The target is an HTH arsR-type domain-containing protein from Alphaproteobacteria.

Target sequence: MGVSDFMLENAGEASEFLKPLTHPLRLVILCRLLEGEANVGELEHVSGAPQAVVSKQLANLRAAGLVDFRRDGREIYYTLSHARTRRILLVLYEEFCEECR

Starting antibody Fv, numbered sequentially along each chain: VH: QVQLVQSGAEVKKPGASVKVSCKASGYTRTNYFMNWVRQAPRQGLEWMGMIYFGNGDTRYAQKFKDRVTMTRDTSTSTVYMELSSLRSEDTAVYYCARAGVFFFISIIRYWGQGTLVTVSS VL: DIVMTQTPLSLSVTPGQPASISCRSSESFPPGSLIDKLYWYLHKPGQPPQLLIYLADNRRSGVPDRFSGSGSGTDFTLKISRVEAEDVGVYYCMQELGGISTFGGGTKVEIK

Predicted structure:
């Protein structure tokens, strides 16, 4: 196995992780979930997006393995399932907050 | 670099009001919170509230909610904190403290030099 | 309202020795939170306060690596692995919860 094969494999893994993070609404949802679990209504409130749109993005994030949920009665609460996501979102904060440098 | 310059020291009588200014310079944006924190003699730091510079929305600590008003002037990049019905216990150094915001994370990184407000009869 | 309790109230430390400061909040962060909005500040005589640690365990750029933060939930600790003369001042923790910030009572650190 050559060095270029190893580099392409690493790039592929990183790319698949980053892909779900490149959508503005998914970023808002992930950032809100950093602060704790949330149901769809709370995510509608912080994002300003309709329930159907938020639910679609949550399905995408779940399929990508970035969020989990738990059921509490009739409510569904979403959480972040990936510690790497926390680190990447903090890096985005550091880079896009020009005052933070 | 963000630099915060506050207005000068003030001496006030009980019952009066004081308005402290905090002017930002350097490369600045409008997506930030300006916090106000005070320290009375031999006391700790006390958070008073904050204002979002982008739209002027405020959040105040319960203790000060009825006496404090925070405003901003976008044309001069200046934030104001006004404290009314002053008491001797309001004698303190008042700091503005700026937090840049990205999404829902807000971290105070820059502080003004402080403004001494003395309330005495 | 949140109460932030810092201990000890003061420390007198021999230069080069470690120091540890505790901060306890009366309320925990929401369930499922992956961030603790808990901050450590140093207030040196004659200067404004300065940020040392953000989000419980992240050191601000330029802060020496002898400073470290840890903890979660309601219990947090600031450690100084080797205290130096320039570390003298009052240390404060601060928690942000629900858009409200609350400082601890402070811990004065002096050189013995």
């Amino acid at each position: 196995m050559g060095v270029s094969d190893f580099m392409l494999e690493n790039a592929g893994e990183a790319s698949e992780f980053l892909k779900p993070l490149t959508h503005p609404l998914r970023l808002v949802i992930l950032c809100r979930l950093l602060e704790g679990e949330a149901n769809v209504g709370e995510l509608e409130h912080v994002s300003g997006a309709p329930q159907a749109v938020v639910s679609k993005q949550l399905a995408n994030l779940r399929a990508a393995g970035l969020v989990d949920f738990r059921r509490d009665g009739r409510e569904i609460y979403y959480t972040l399932s990936h510690a790497r996501t926390r680190r990447i979102l903090l890096v985005l904060y550091e880079e896009f907050c020009e005052e933070c440098r | 670099q963000v630099q915060l310059v506050q207005s000068g020291a003030e001496v006030k009588k009980p019952g009066a009001s004081v308005k402290v200014s905090c002017k930002a310079s350097g490369y600045t944006r409008t997506n930030y919170f300006m916090n106000w924190v005070r320290q009375a003699p031999r006391q700790g730091l006390e958070w008073m509230g904050m204002i979002y510079f982008g739209n002027g929305d405020t959040r105040y600590a319960q203790k000060f909610k009825d006496r404090v008003t925070m405003t901003r002037d976008t044309s001069t990049s200046t934030v104001y904190m006004e404290l009314s019905s002053l008491r001797s216990e309001d004698t303190a150094v008042y700091y503005c403290a700026r937090a840049g915001v990205f999404f829902f994370i807000s971290i105070i990184r820059y502080w003004g030099q402080g403004t001494l407000v003395t309330v005495s009869s | 309202d949140i109460v932030m309790t810092q201990t000890p109230l003061s420390l007198s430390v021999t230069p080069g020795q470690p120091a540890s400061i505790s901060c306890r909040s009366s309320e925990s962060f929401p369930p499922g939170s992956l961030i603790d909005k808990l901050y450590w500040y140093l207030h040196k005589p004659g200067q404004p306060p300065q940020l040392l640690i953000y989000l419980a365990d992240n050191r601000r750029s330029g802060v020496p690596d002898r400073f470290s933060g840890s903890g979660s939930g309601t219990d947090f600790t600031l450690k100084i692995s080797r205290v130096e003369a320039e570390d003298v001042g009052v240390y404060y923790c601060m928690q942000e919860l629900g858009g409200i910030s609350t400082f601890g009572g402070g811990t004065k650190v002096e050189i013995k």

All structures and outcomes here are computed predictions about the binding interface, not measurements.

In the starting design, VH Tyr27 hydrogen-bonds to target Glu98, VH Arg109 forms a salt bridge with target Glu94, and VL Ser33 hydrogen-bonds to the target backbone at Leu34 and Glu35. What is your verdict on VH Y27H + VH R109K + VL S33F: tighter, looser or the same binding?

Prediction: Looser. The variant cannot be placed reliably on the target, so its contacts offer no explanation. The starting design remains the current lead.

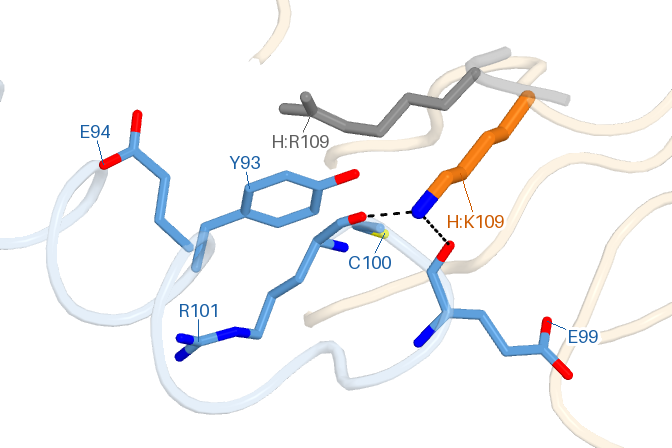
VH R109K near target Tyr93, Glu94, Glu99, Cys100 and Arg101, with the old side chain gray, the new one orange and target residues blue. These views use one predicted model apiece and draw its polar contacts as dashes; a bond that most other predictions lack is treated as absent in the text.

VL Gly32, in CDR-L1, only grazes target Leu33, Gly36, Glu37 and Thr79. Is the VL G32T variant predicted to bind the target more strongly?

Prediction: Yes, it appears to bind more strongly, and it becomes the current lead. Threonine rests against target Gly36, Glu37 and Thr79 and hydrogen-bonds to the Glu37 backbone. Filling this space seems to outweigh the hydrogen bonds lost by neighbouring VL Pro31 and Ser33.

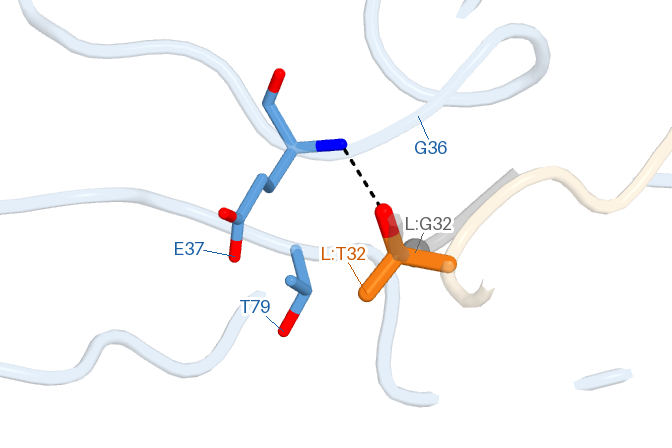
VL G32T beside target Gly36, Glu37 and Thr79.

Next to those VL Thr32 contacts, VL Ser33 now only skims target Leu34 to Gly36, while VL Ile35 lies against target Leu34 and Glu35. How is the thermodynamic favourability of binding affected by VL T32H + VL S33R + VL I35Q?

Prediction: It goes down sharply. No dependable pose emerges. Losing the useful threonine may contribute, but the three changes cannot be separated.

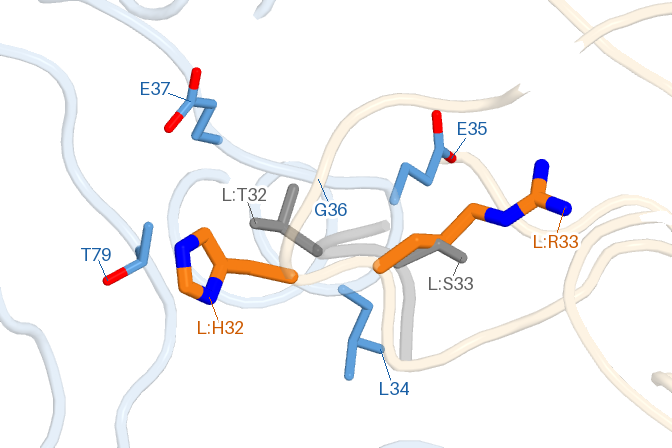
VL T32H + VL S33R with target Leu34 to Glu37 and Thr79.

In CDR-H3, VH Ala99 brushes target Glu99 and VH Arg109 leans on target Cys100. In CDR-L2, VL Asp57 pairs with the opposite charge of target Arg86. How would you describe the impact of VH A99H + VH R109W + VL D57Y on binding?

Prediction: Negative, most likely. None of the new rings keeps a steady hold on the target, so a salt bridge and some packing appear to be given up for little return.

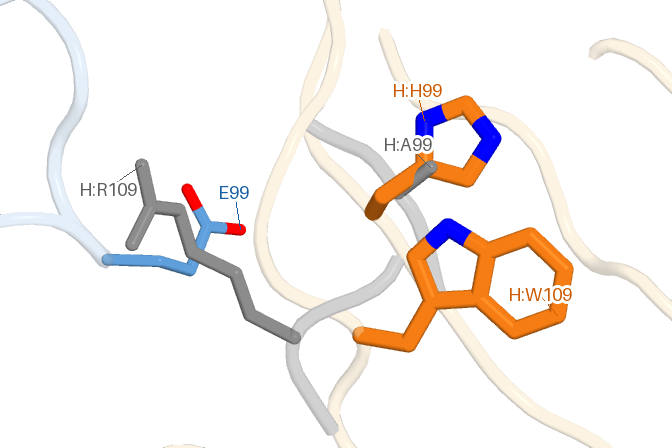
VH R109W + VH A99H near target Glu99, with the old binder laid onto the new pose.

The backbone of VH Gly100 hydrogen-bonds to target Glu99, VH Arg109 contacts target Cys100, and VL Ser33 sits at the edge of target Glu35. Does the binder bind the target better with VH G100A + VH R109K + VL S33N?

Prediction: No, much worse. The modelled complex is too uncertain to show why. The current lead still carries only VL G32T.

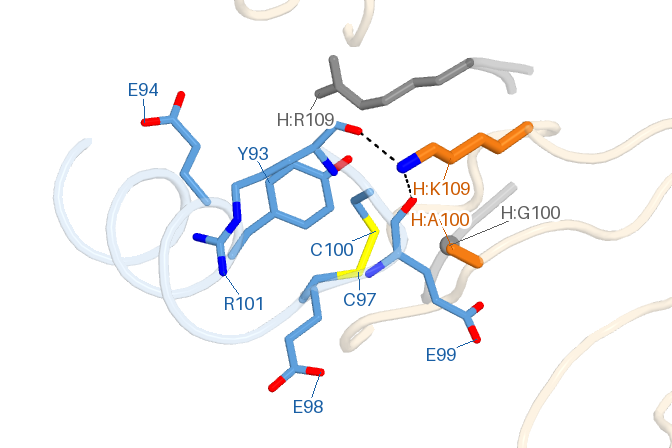
VH R109K + VH G100A with target Tyr93, Glu94 and Cys97 to Arg101.

VH Phe102 nestles against target Leu92, Tyr93 and Phe96, VH Arg109 against target Cys100, and VL Ile35 against target Leu34 and Glu35. Is binding tighter, looser or the same with VH F102Y + VH R109D + VL I35L?

Prediction: Looser. Tyrosine keeps the same partners, and leucine trades target Glu35 for Leu90. Aspartate hardly reaches the target, and VH Arg98 loses its salt bridge with target Glu99. A negative charge may be unwelcome beside this acidic stretch, though it is not tested alone.

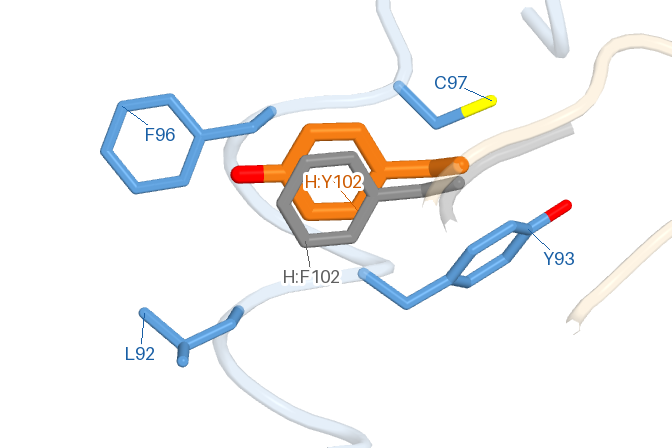
VH F102Y beside target Leu92, Tyr93, Phe96 and Cys97.

VH Arg109 still rests on target Cys100, and VL Ser33 makes only glancing contact around target Glu35. Is the VH R109Q + VL S33R variant predicted to bind more strongly?

Prediction: No, it appears to bind more weakly. The new VL arginine reaches target Glu35, but glutamine scarcely touches target Glu99 and Cys100, and VH Phe104 slips off target Cys31. The lost packing may cost more than the new contact supplies.

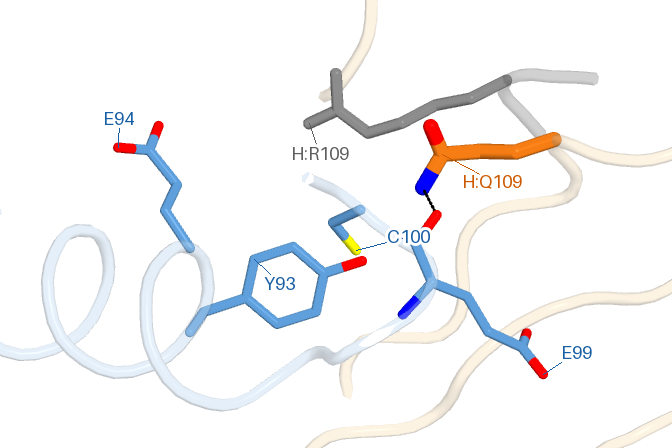
VH R109Q near target Tyr93, Glu94, Glu99 and Cys100.

VH Arg29, in CDR-H1, lies along target Glu98, and VH Phe104, in CDR-H3, covers target Cys31, Arg32 and Val46. How is the thermodynamic favourability of binding affected by VH R29K + VH F104M?

Prediction: It is essentially unaffected. Lysine forms a salt bridge with target Glu98, and methionine covers the same residues as the ring did, suggesting that this site does not require an aromatic group. Neither change is carried forward.

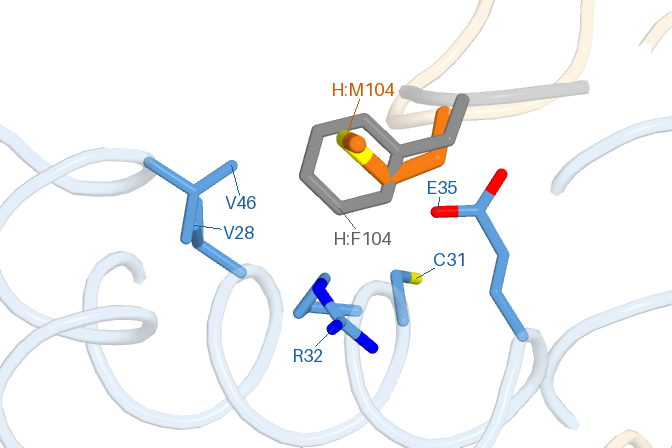
VH F104M with target Val28, Cys31, Arg32, Glu35 and Val46.

VL Pro30 and VL Ser33 both lightly touch the target around Glu35. How would you describe the impact of VL P30K + VL S33M on binding?

Prediction: Negative, most likely. Methionine settles on target Glu35 and Gly36, but VL Ile35 and Thr32 lose their respective packing there, and lysine finds no lasting partner. Removing proline may also loosen the loop.

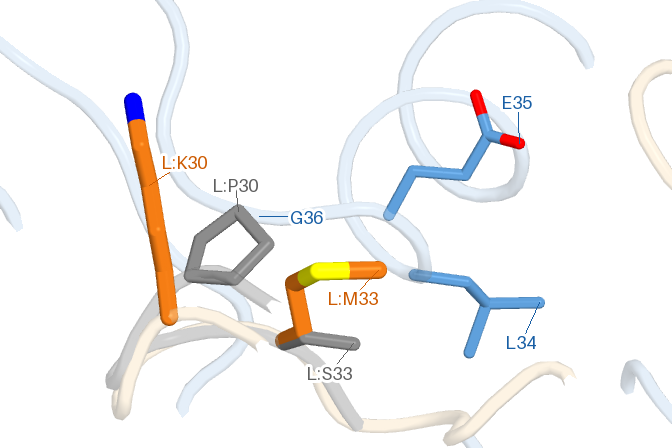
VL S33M + VL P30K beside target Leu34, Glu35 and Gly36.

VH Arg29 contacts target Glu98, while VH Phe102 sits on the helical face formed by target Leu92, Tyr93 and Phe96. Does the binder bind the target better with VH R29H + VH F102W?

Prediction: Yes, better, and both changes join the current lead. Histidine hydrogen-bonds to target Glu99. Tryptophan keeps the old partners and also reaches target Cys31. Its larger ring plausibly helps by spanning two helices, although either change could be responsible.

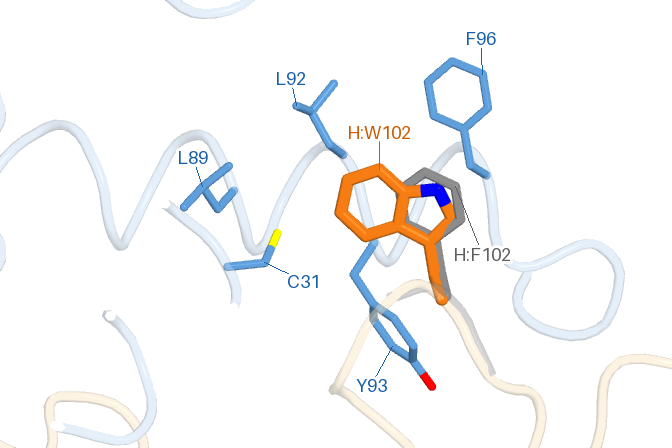
VH F102W among target Cys31, Leu89, Leu92, Tyr93 and Phe96.

VL Ser33 remains at the fringe of target Leu34 to Gly36, and the framework residue VL Tyr54 hydrogen-bonds to target Glu94. What is your verdict on VL S33T + VL Y54G: tighter, looser or the same binding?

Prediction: About the same. Threonine hydrogen-bonds to the target backbone at Leu34 and Glu35. Glycine gives up target Glu94, which pairs with VL Arg60 instead. Gains and losses may cancel, and the current lead stays as it is.

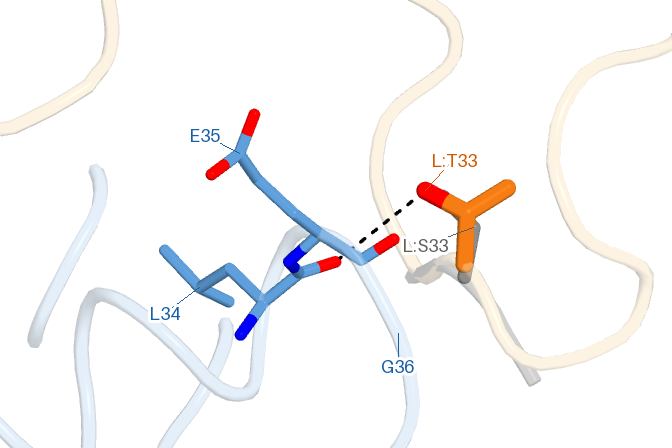
VL S33T next to target Leu34, Glu35 and Gly36.

VH Gly100 hydrogen-bonds through its backbone to target Tyr93 and Glu99. VH Phe104 covers target Val28, Cys31, Arg32 and Val46, and VH Ile107 leans on target Tyr93. Is the VH G100Y + VH F104V + VH I107V variant predicted to bind more strongly?

Prediction: Yes, it appears to bind far more strongly, and it becomes the current lead. Tyrosine lies across target Phe96, Cys97 and Glu99 and hydrogen-bonds to the Phe96 backbone. VH Val104 meets target Cys31 and Glu35, while VH Val107 only grazes target Tyr93. Salt bridges to target Glu94 and Arg86 are lost. A ring where there was no side chain is a plausible source of the gain, but this variant cannot separate it from the valines.

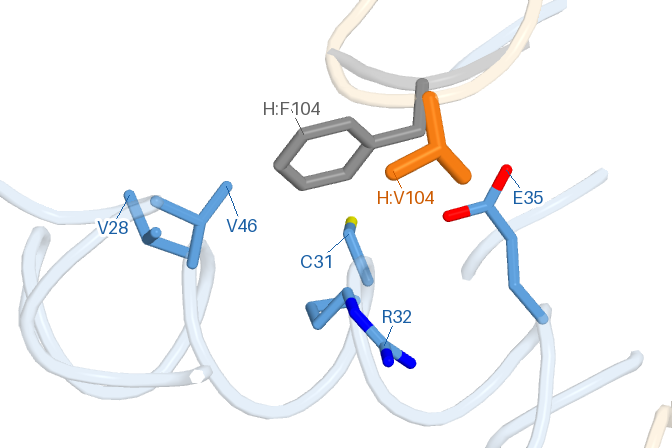
VH F104V with target Val28, Cys31, Arg32, Glu35 and Val46.

VH Tyr100 now spans target Phe96, Cys97 and Glu99. How is the thermodynamic favourability of binding affected by VH Y100K?

Prediction: It goes down steeply. Lysine still hydrogen-bonds to the target Phe96 backbone and contacts Glu99, but no longer packs against Phe96 or Cys97. VH His29 also loses its hydrogen bond. Because this change stands alone, it suggests that the ring's packing matters, and that a positive charge near glutamate cannot replace it.

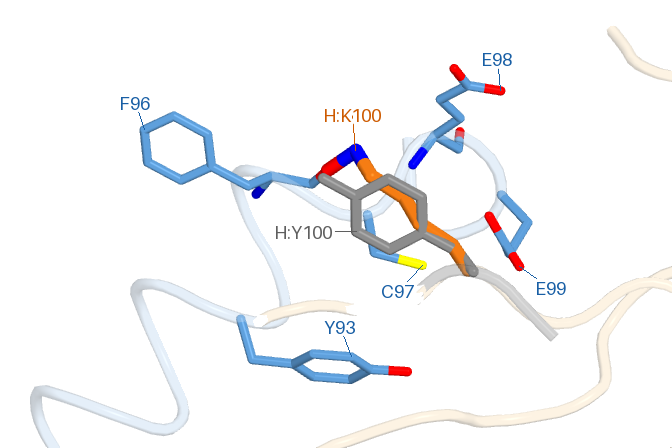
VH Y100K beside target Tyr93 and Phe96 to Glu99.

VH Tyr27 lies against target Glu98 and Glu99 and hydrogen-bonds to the Glu98 backbone. VH Val104 touches target Cys31 and Glu35, and VH Arg109 hydrogen-bonds to target Tyr93 while resting on Cys100. How would you describe the impact of VH Y27H + VH V104A + VH R109F on binding?

Prediction: Strongly negative, most likely. Histidine hardly reaches the glutamates, alanine loses target Cys31, and phenylalanine keeps target Cys100 but lacks the hydrogen bond. Each position gives something up, and the losses probably accumulate.

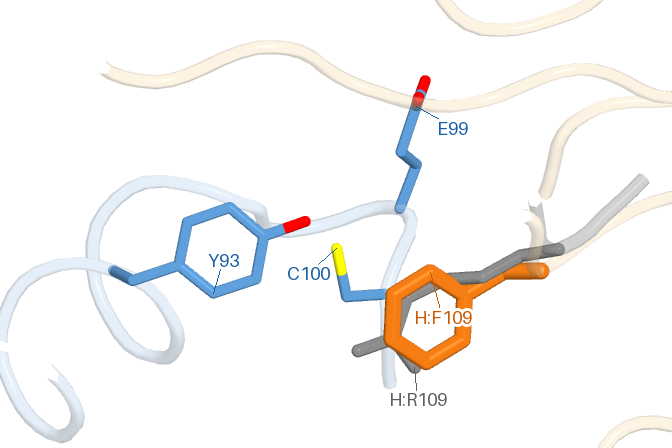
VH R109F near target Tyr93, Glu99 and Cys100.

VH Val104 meets target Cys31 and Glu35, and VH Ile105 meets target Tyr93. VL Leu34 tucks against target Leu34, Leu80 and Arg86. Does the binder bind the target better with VH V104R + VH I105W + VL L34M?

Prediction: No, far worse. Methionine preserves the leucine's contacts, and tryptophan spreads over target Cys31, Leu34, Leu89, Leu90 and Tyr93. Arginine forms a salt bridge with target Glu35 but sits close to the like charge of target Arg32. Meanwhile VH Tyr100 loses its packing on target Phe96, and VH Trp102 leaves target Cys31. Repulsion and crowding may outweigh the added contacts.

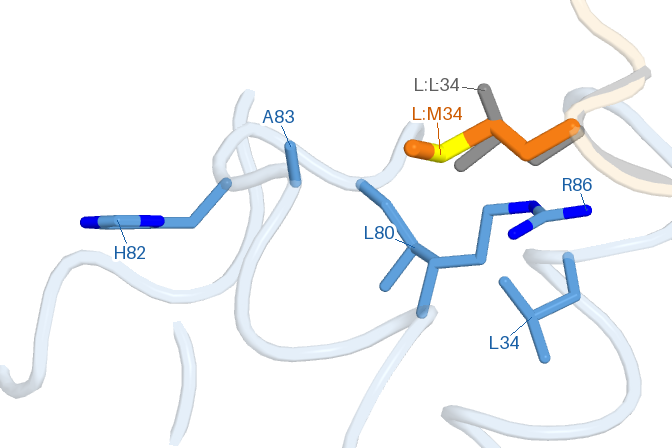
VL L34M among target Leu34, Leu80, His82, Ala83 and Arg86.

VH Tyr100 both packs against target Phe96 and hydrogen-bonds to its backbone, while VH Val104 rests on target Cys31 and Glu35. Is binding tighter, looser or the same with VH Y100F + VH V104K?

Prediction: Looser. Phenylalanine keeps the ring packing but, lacking a hydroxyl, drops the bond to target Phe96. Lysine forms a salt bridge with target Glu35, yet neither it nor VH Trp102 covers target Cys31. Either loss could explain the result.

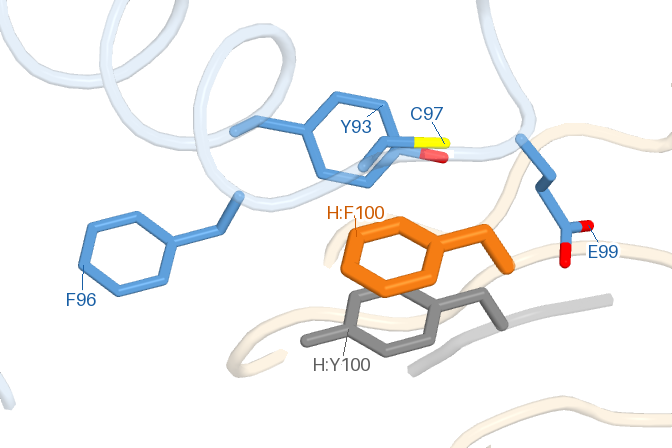
VH Y100F with target Tyr93, Phe96, Cys97 and Glu99.

In the current lead, VH Tyr100 engages target Phe96, Cys97 and Glu99, VH Val107 skims target Tyr93, and VL Thr32 fits against target Gly36, Glu37 and Thr79. Is the VH Y100V + VH V107T + VL T32S variant predicted to bind more strongly?

Prediction: No, it appears to bind much more weakly. The new threonine hydrogen-bonds to target Tyr93, but valine falls short of target Phe96 and serine loses target Thr79. Shrinking two well-fitted side chains is the likely cause.

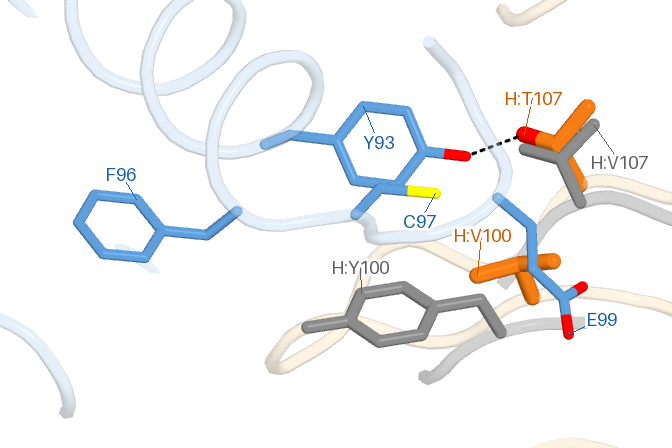
VH Y100V + VH V107T beside target Tyr93, Phe96, Cys97 and Glu99.

The best design overall carries VH R29H + VH G100Y + VH F102W + VH F104V + VH I107V + VL G32T. It is predicted to bind far better than the start, and its interface is modelled with confidence.

Final sequence: VH: QVQLVQSGAEVKKPGASVKVSCKASGYTHTNYFMNWVRQAPRQGLEWMGMIYFGNGDTRYAQKFKDRVTMTRDTSTSTVYMELSSLRSEDTAVYYCARAYVWFVISVIRYWGQGTLVTVSS VL: DIVMTQTPLSLSVTPGQPASISCRSSESFPPTSLIDKLYWYLHKPGQPPQLLIYLADNRRSGVPDRFSGSGSGTDFTLKISRVEAEDVGVYYCMQELGGISTFGGGTKVEIK

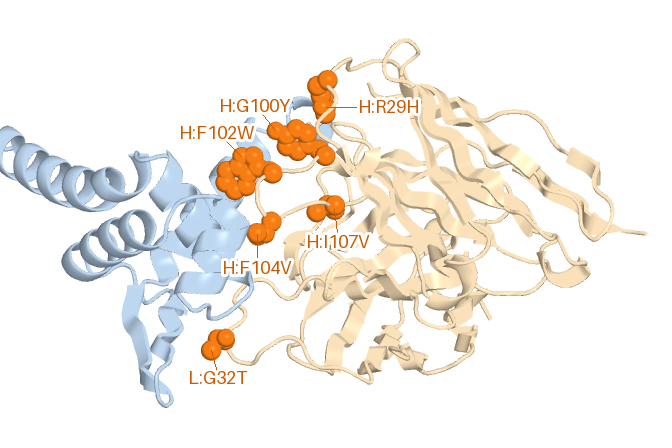
The whole final complex, with the target pale blue, the binder pale orange and the side chains that differ from the start as orange spheres.

The predictions favour a binder whose CDR-H3 lays aromatic rings across the target's helices. At VH 100 they prefer tyrosine, which combines packing on target Phe96 and Cys97 with a hydrogen bond to the target backbone. VH Trp102 spans target Cys31 and Tyr93, supported by VH Phe103 and the moderately sized hydrophobic VH Val104 and Ile105, though none of these is tested alone. Polar groups surround this core: VH Tyr27, His29, Arg98 and Tyr110 engage the target's acidic Glu98 and Glu99 stretch, and VH Arg109 hydrogen-bonds to target Tyr93.

In VL, the predictions favour threonine over glycine at position 32, against target Glu37 and Thr79. Hydrophobic VL Leu34 and Ile35 hold target Leu34 through packing and backbone hydrogen bonds, while VL Lys37 pairs with target Glu35.

They argue against removing the ring at VH 100. More tentatively, since these changes always come with others, they disfavour replacing VH Arg109, putting a positive charge at VH 104 near target Arg32, and placing long or bulky side chains at VL 33. A new contact is not expected to help much when it displaces packing that is already in place.